# Side-chain replacements in a minibinder against a Sulfitobacter NYN domain protein

The target was an RNase NYN domain-containing protein from Sulfitobacter.

Target sequence: MKVTVLVDGSNTLFWGGEQARPELPKAVATSLVARRFQPVVFFDHSIDRWMNSAALDGLRMIAEVIIAPRGTKADALLLAACQGGKIQIISNDRFRDWRPDYPHMRKEWFVTGSIGKGQRVSFSKKLRSAPL

Starting minibinder sequence: MSERERELRREAREILRFMRAPFRLFRSRGLLNDEIFDALREVFQALLAQFSPEDRRRYFGVPDVSTMSNEELAEFLA

All structures and binding outcomes described here were predicted, with no experimental measurements behind them.

## Round 1: P22D

P22D, in the binder's first helix, left the ranking about level. Pro22 had rested against the target's Ile66 and Leu77, a nonpolar patch ill suited to a carboxylate. The variant adopted a different pose, in which Asp22 met the target's Ala80 and hydrogen-bonded to its Tyr102, so the tie did not show that aspartate fitted the original site. The starting design remained the incumbent, the best so far.

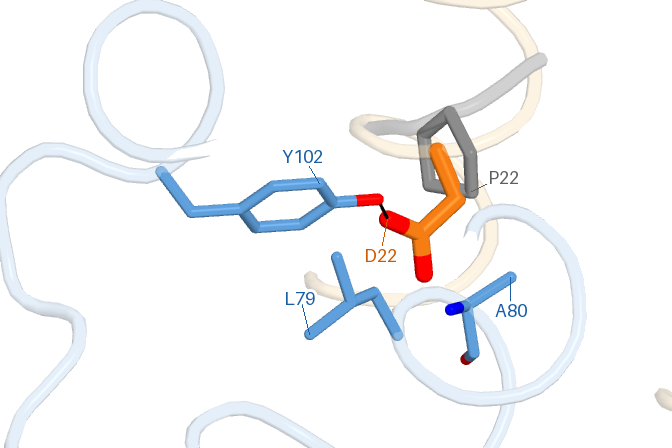
P22D with the old binder laid onto the new pose, showing the old side chain in gray, the new one in orange and target Leu79, Ala80 and Tyr102 in blue. Only one of the repeated predictions is pictured each time, with dashes for its possible hydrogen bonds; the text goes by what most predictions agree on, which may be fewer bonds.

## Round 2: F18V

The first-helix replacement F18V was strongly disfavored by the calculation. The binder's Phe18 had spread its ring across target Ile66, Ile67, Ala68, Pro69, Thr72 and Leu77, whereas the valine variant could not be placed reliably. Valine is hydrophobic too, but it was probably too short to cover this broad surface.

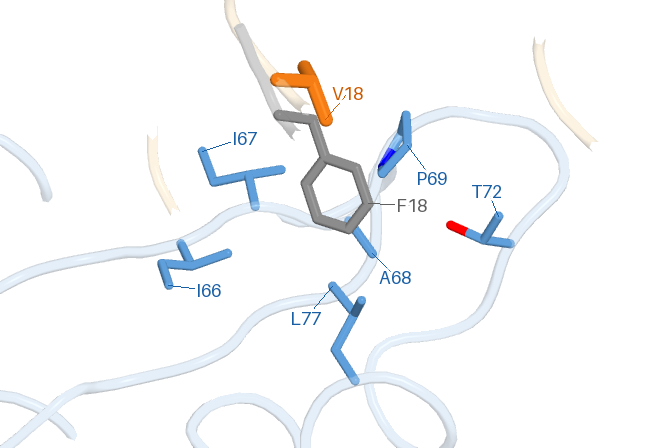
F18V beside target Ile66, Ile67, Ala68, Pro69, Thr72 and Leu77.

## Round 3: R29K

With R29K, later in the same helix, the modelled interaction got weaker. Arg29 had hydrogen-bonded to target Thr4 and to the backbone of target Gln38; lysine bonded only to Gln38. The binder's Leu25, Leu31 and Asn33 also lost their respective contacts with target Glu64, Thr4 and Gly84. Since the positive charge was conserved, the likely deficit was the guanidinium group, which can bridge well-separated acceptors.

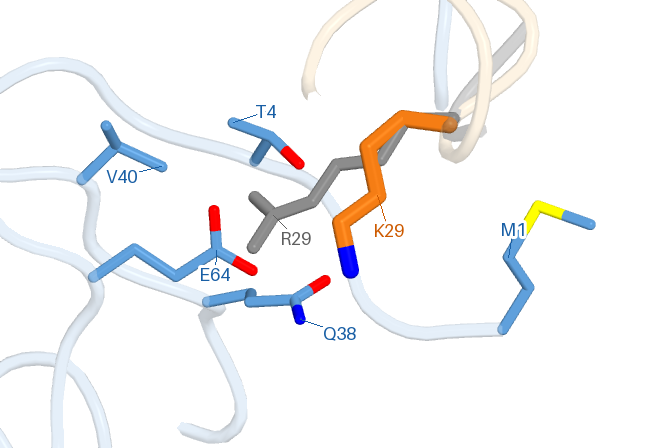
R29K among target Met1, Thr4, Gln38, Val40 and Glu64.

## Round 4: F18N

F18N ranked far lower than the incumbent. The binder's aromatic contact around target Ile66, Pro69 and Leu77 gave way, once more, to a complex with no dependable arrangement. Polar asparagine and nonpolar valine had both fared badly, which suggested that the site needed the size of the ring as well as its hydrophobicity.

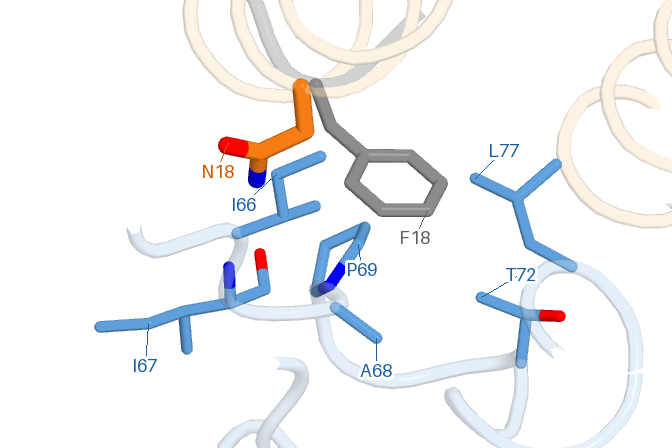
F18N laid onto the earlier design's pose, with target Ile66 through Pro69, Thr72 and Leu77.

## Round 5: E11D+I36N

The calculation heavily disfavored E11D+I36N. In the binder, first-helix Glu11 had lacked a steady partner, while second-helix Ile36 had lain against target Ala81 and Gly84. The variant's pose was uncertain. Putting an amide against that compact, largely nonpolar patch was a plausible cause, although neither replacement was tested alone.

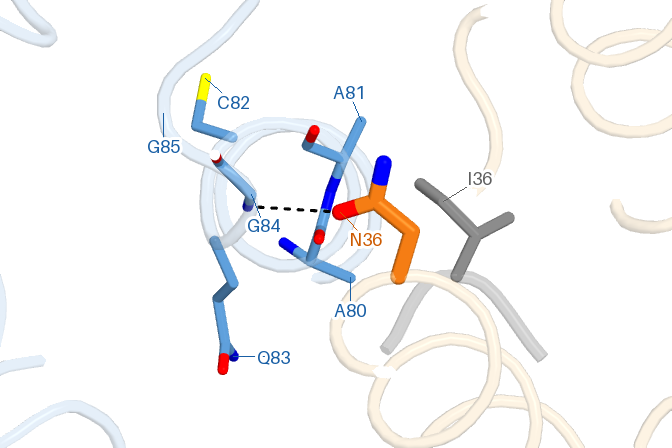
I36N next to the target stretch from Ala80 to Gly85.

## Round 6: E11K

E11K weakened the modelled interaction. Neither glutamate nor lysine at this binder position touched the target consistently, so direct contacts did not explain the result. The charge reversal might have been unfavorable near target Arg70, or within the binder's own arginine-rich helix.

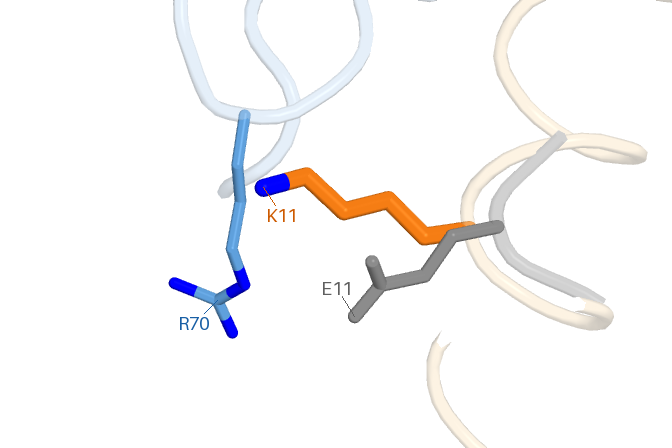
E11K shown with target Arg70.

## Round 7: V43T

V43T, in the binder's second helix, ranked higher and became the incumbent. Val43 had made no lasting target contact, whereas threonine grazed target Thr72, Ala76 and Leu77. Binder Leu40 gained a contact with Leu77, while the binder's Phe26, Ile36 and Ala39 lost theirs with target Ala81, Gly84 and Ala80, respectively. Exchanging a methyl for a hydroxyl changes bulk very little, so the benefit may have come from a resettling of the helix.

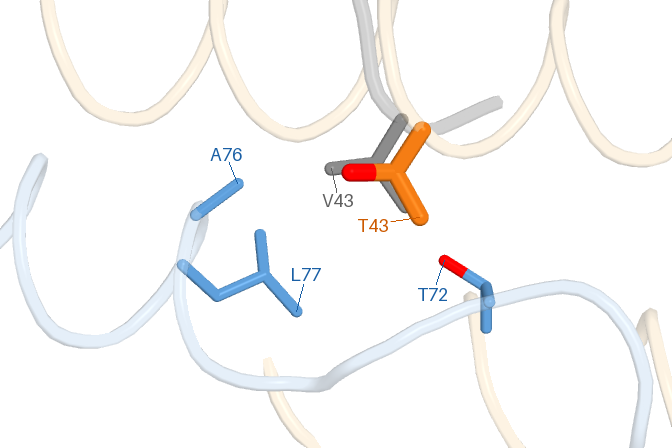
V43T facing target Thr72, Ala76 and Leu77.

## Round 8: N33H

The binder loop replacement N33H was disfavored by the calculation. In the new incumbent, Asn33 only brushed target Gly84. Histidine instead lightly touched target Ala80 and Ala81, and binder Ile36 picked up Ala80. These contacts offered no clear reason for the decline; asparagine, which often caps helices, may have better supported the start of the second helix.

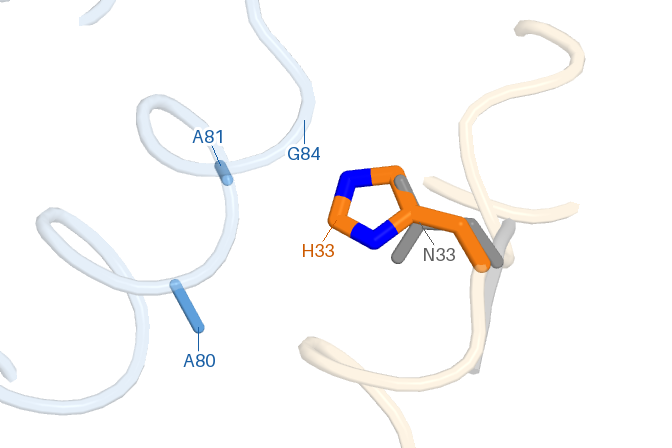
N33H near target Ala80, Ala81 and Gly84.

## Round 9: L25M

The modelled interaction got stronger with L25M, in the binder's first helix. Leu25 had contacted target Val40 and Glu64; methionine kept both and extended to Phe42 and Ile66 on the target's strands. Binder Ala21 also met Ile66, Phe26 regained target Ala81, and Arg29 settled against target Thr4. The longer, unbranched chain probably followed this mostly hydrophobic surface more closely than leucine could. L25M joined V43T in the incumbent.

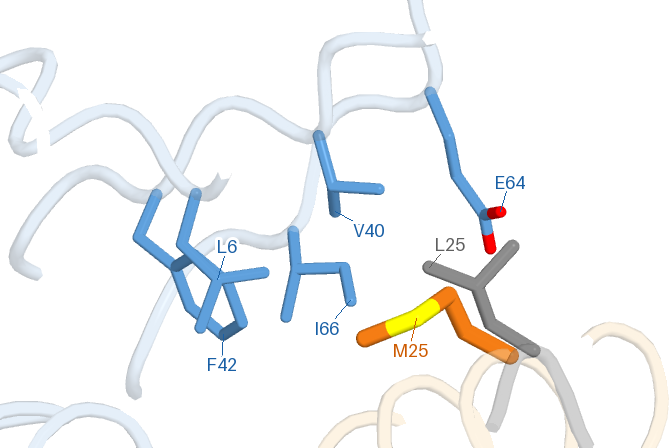
L25M with target Leu6, Val40, Phe42, Glu64 and Ile66.

## Round 10: E35D

E35D, in the binder's second helix, made little difference to the ranking and was not retained. Aspartate leaned on target Gln83 just as glutamate had, suggesting that the contact did not depend on the longer side chain.

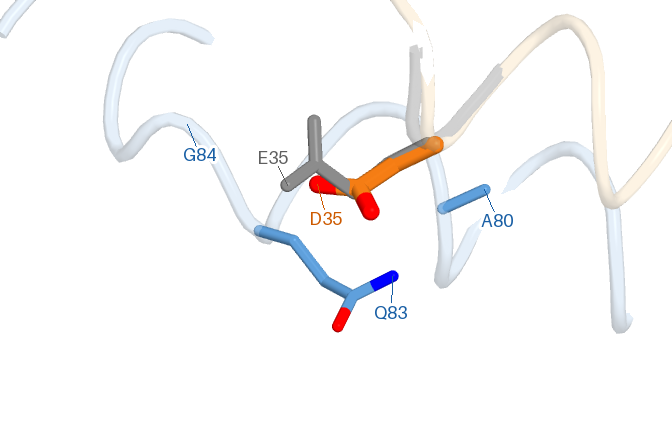
E35D alongside target Ala80, Gln83 and Gly84.

## Round 11: P53L

The calculation was indifferent to P53L, in the binder's third helix. Neither proline nor leucine engaged the target steadily, so the added hydrophobic surface apparently had nothing there to bury itself against. The incumbent stood.

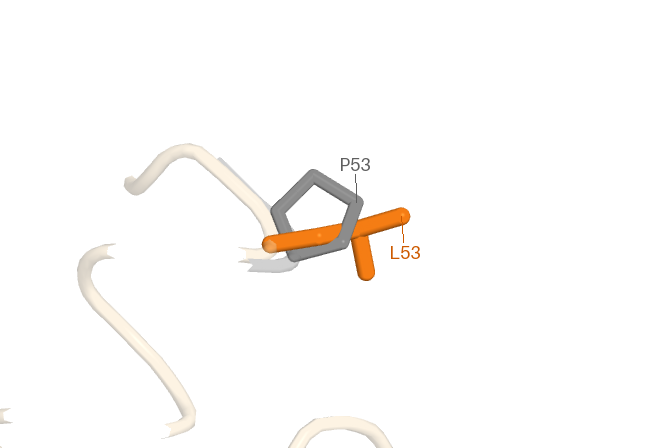
P53L, with no target residue close enough to be drawn.

## Round 12: P22A+F60L

P22A+F60L was favored by the calculation, and both replacements entered the incumbent. Binder Ala22 only skimmed target Ile66 and Leu77, where proline had packed, and position 60 in the third helix had no steady target contact before or after. New contacts joined binder Phe26 to target Leu77, Arg29 to target Val40, and Leu47 to target Gly71. Alanine restores the backbone hydrogen-bond donor that proline lacks, which may have let the first helix seat its other side chains better. F60L could also have altered the binder's internal packing, so the credit could not be divided.

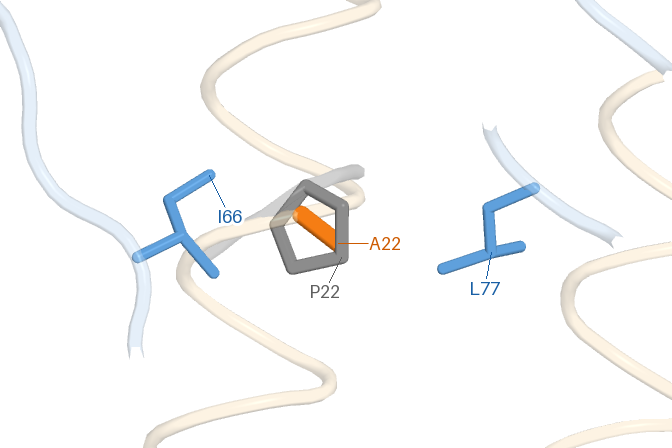
P22A opposite target Ile66 and Leu77.

## Round 13: E75D

E75D ranked about the same as the incumbent and was set aside. This replacement in the binder's fourth helix preserved the charge, and neither acid had a regular partner on the target.

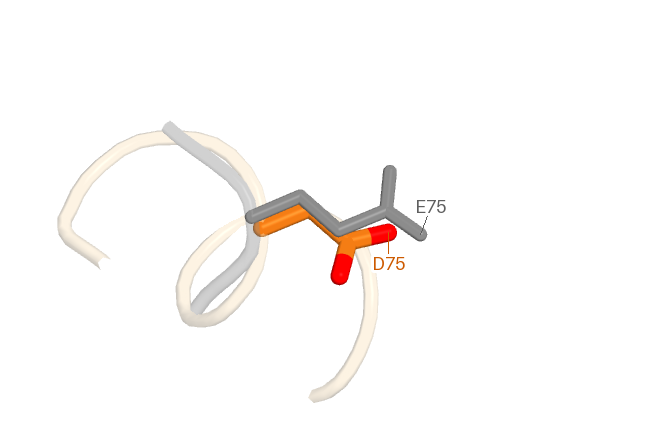
E75D, with no target residue near enough to show.

## Round 14: A39L

A39L, in the binder's second helix, ranked lower. Ala39 had sat against target Leu77, and leucine added target Ala76. Binder Phe18 and Phe26 gained target Thr72 and Ala80, respectively. However, Met25 lost target Glu64, and Arg29 lost both target Val40 and its hydrogen bond to the target's Gln38 backbone. Extra bulk against the target's helix may have levered the binder away from the strands.

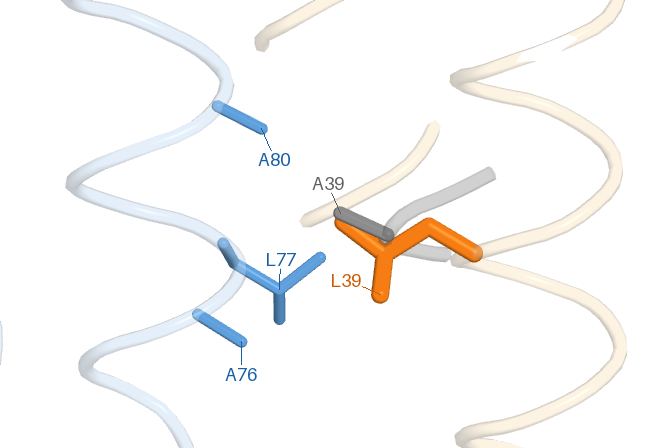
A39L beside target Ala76, Leu77 and Ala80.

## Round 15: A21L+E35K

With A21L+E35K, the modelled interaction was essentially unchanged, and neither replacement was kept. Binder Ala21 had packed against target Ile66, but the larger leucine made only glancing contact with it and with target Glu64. Binder Lys35 preserved the contact with target Gln83 despite its reversed charge. Both changes appeared tolerable, though opposing effects could have cancelled.

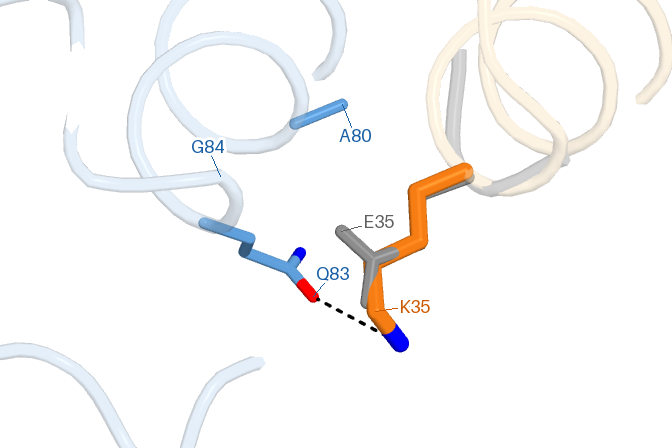
E35K near target Ala80, Gln83 and Gly84.

## Round 16: R57E

R57E was neither favored nor disfavored, leaving the incumbent in place. This third-helix binder position made no persistent target contact with either charge. Unlike the reversal at position 11, this one carried no evident penalty.

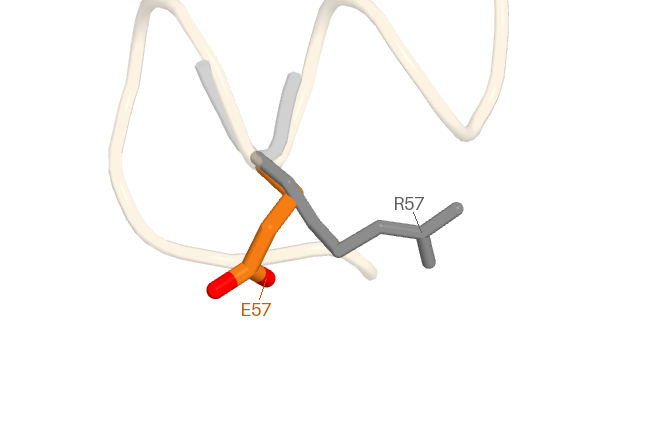
R57E, with no target residue within drawing distance.

## Round 17: E35R

The ranking held steady with E35R, which was not adopted. Arginine took over glutamate's contact with target Gln83, while binder Leu47 lost target Gly71. Glutamine is uncharged, which may explain why acidic and basic neighbors served about equally.

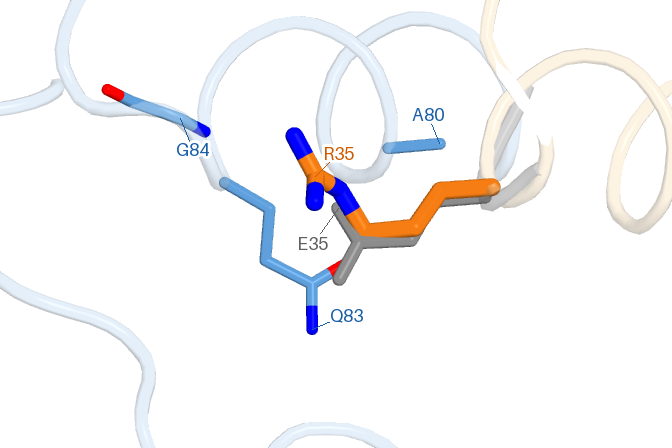
E35R with target Ala80, Gln83 and Gly84.

## Round 18: E35T

E35T roughly tied with the incumbent, so Glu35 stayed. The shorter, branched threonine contacted target Ala80 in place of Gln83. Together with the earlier variants, this implied that neither a particular charge nor the Gln83 contact was essential at binder position 35.

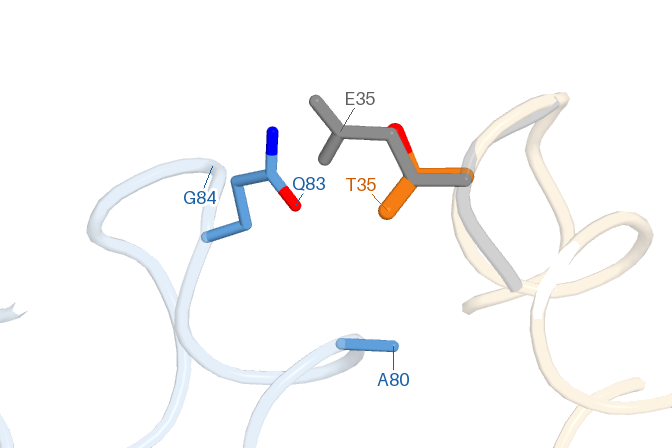
E35T next to target Ala80, Gln83 and Gly84.

## Round 19: I15W+L40Y

I15W+L40Y made the modelled interaction far weaker. In the binder's first helix, Ile15 had touched target Pro69; tryptophan kept that contact, reached target Gly71 and Lys73, and hydrogen-bonded to the target's Arg70 backbone. In the second helix, Tyr40 met target Leu77 as leucine had. Binder Phe18 gained target Phe42 and Glu35 gained target Ala80, but binder Ala39 lost Leu77, and Leu47 lost Pro69 and Gly71. The larger rings may have displaced the second helix, at a cost the new contacts did not repay. Neither replacement could be blamed individually.

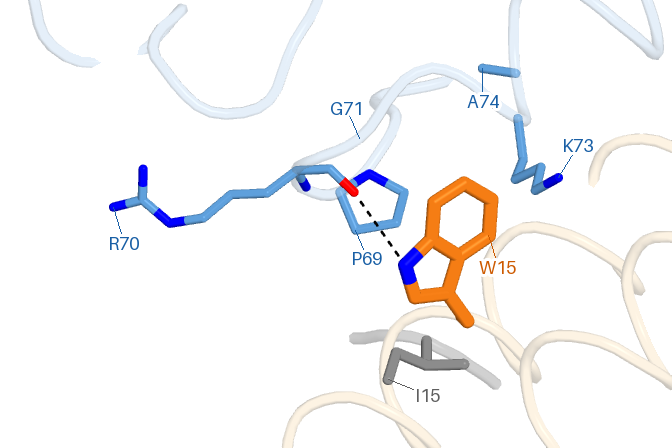
I15W with target Pro69, Arg70, Gly71, Lys73 and Ala74.

## The final design

The best design carried V43T+L25M+P22A+F60L. It ranked far higher than the starting design, and its interface was predicted with confidence.

Final sequence: MSERERELRREAREILRFMRAAFRMFRSRGLLNDEIFDALRETFQALLAQFSPEDRRRYLGVPDVSTMSNEELAEFLA

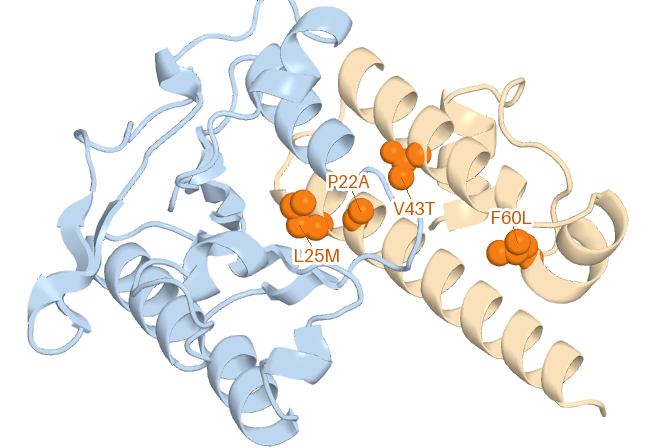
The whole final complex, with the target in pale blue, the binder in pale orange and the side chains that differ from the start as orange spheres.

## What the predictions favored against this target

The predictions favored a mostly hydrophobic binder face spanning the target's strands, its Pro69 loop and its Leu77 helix. On the binder's first helix, they preferred a broad aromatic ring at position 18, flexible methionine at 25 and arginine at 29. In the final model, that arginine hydrogen-bonded to target Thr4 and Gln38 and formed a salt bridge with target Glu64. Alanine at binder position 22 was favored in combination with leucine at 60.

On the second helix, the calculation preferred small alanine at 39 and threonine at 43, with aliphatic Ile36, Leu40 and Leu47 supplying the surrounding packing. Binder position 35 accepted varied polar side chains, and the replacements tried away from the interface, at 53, 57 and 75, mattered little.

The predictions argued against shrinking the binder's Phe18, enlarging Ala39, or introducing lysine at 11 or 29 or histidine at 33. Less conclusively, because the replacements came in pairs, they also argued against a polar residue at 36 and bulky aromatics at 15 and 40. Added reach was favored when it preserved the neighboring contacts, and disfavored when it came at their expense.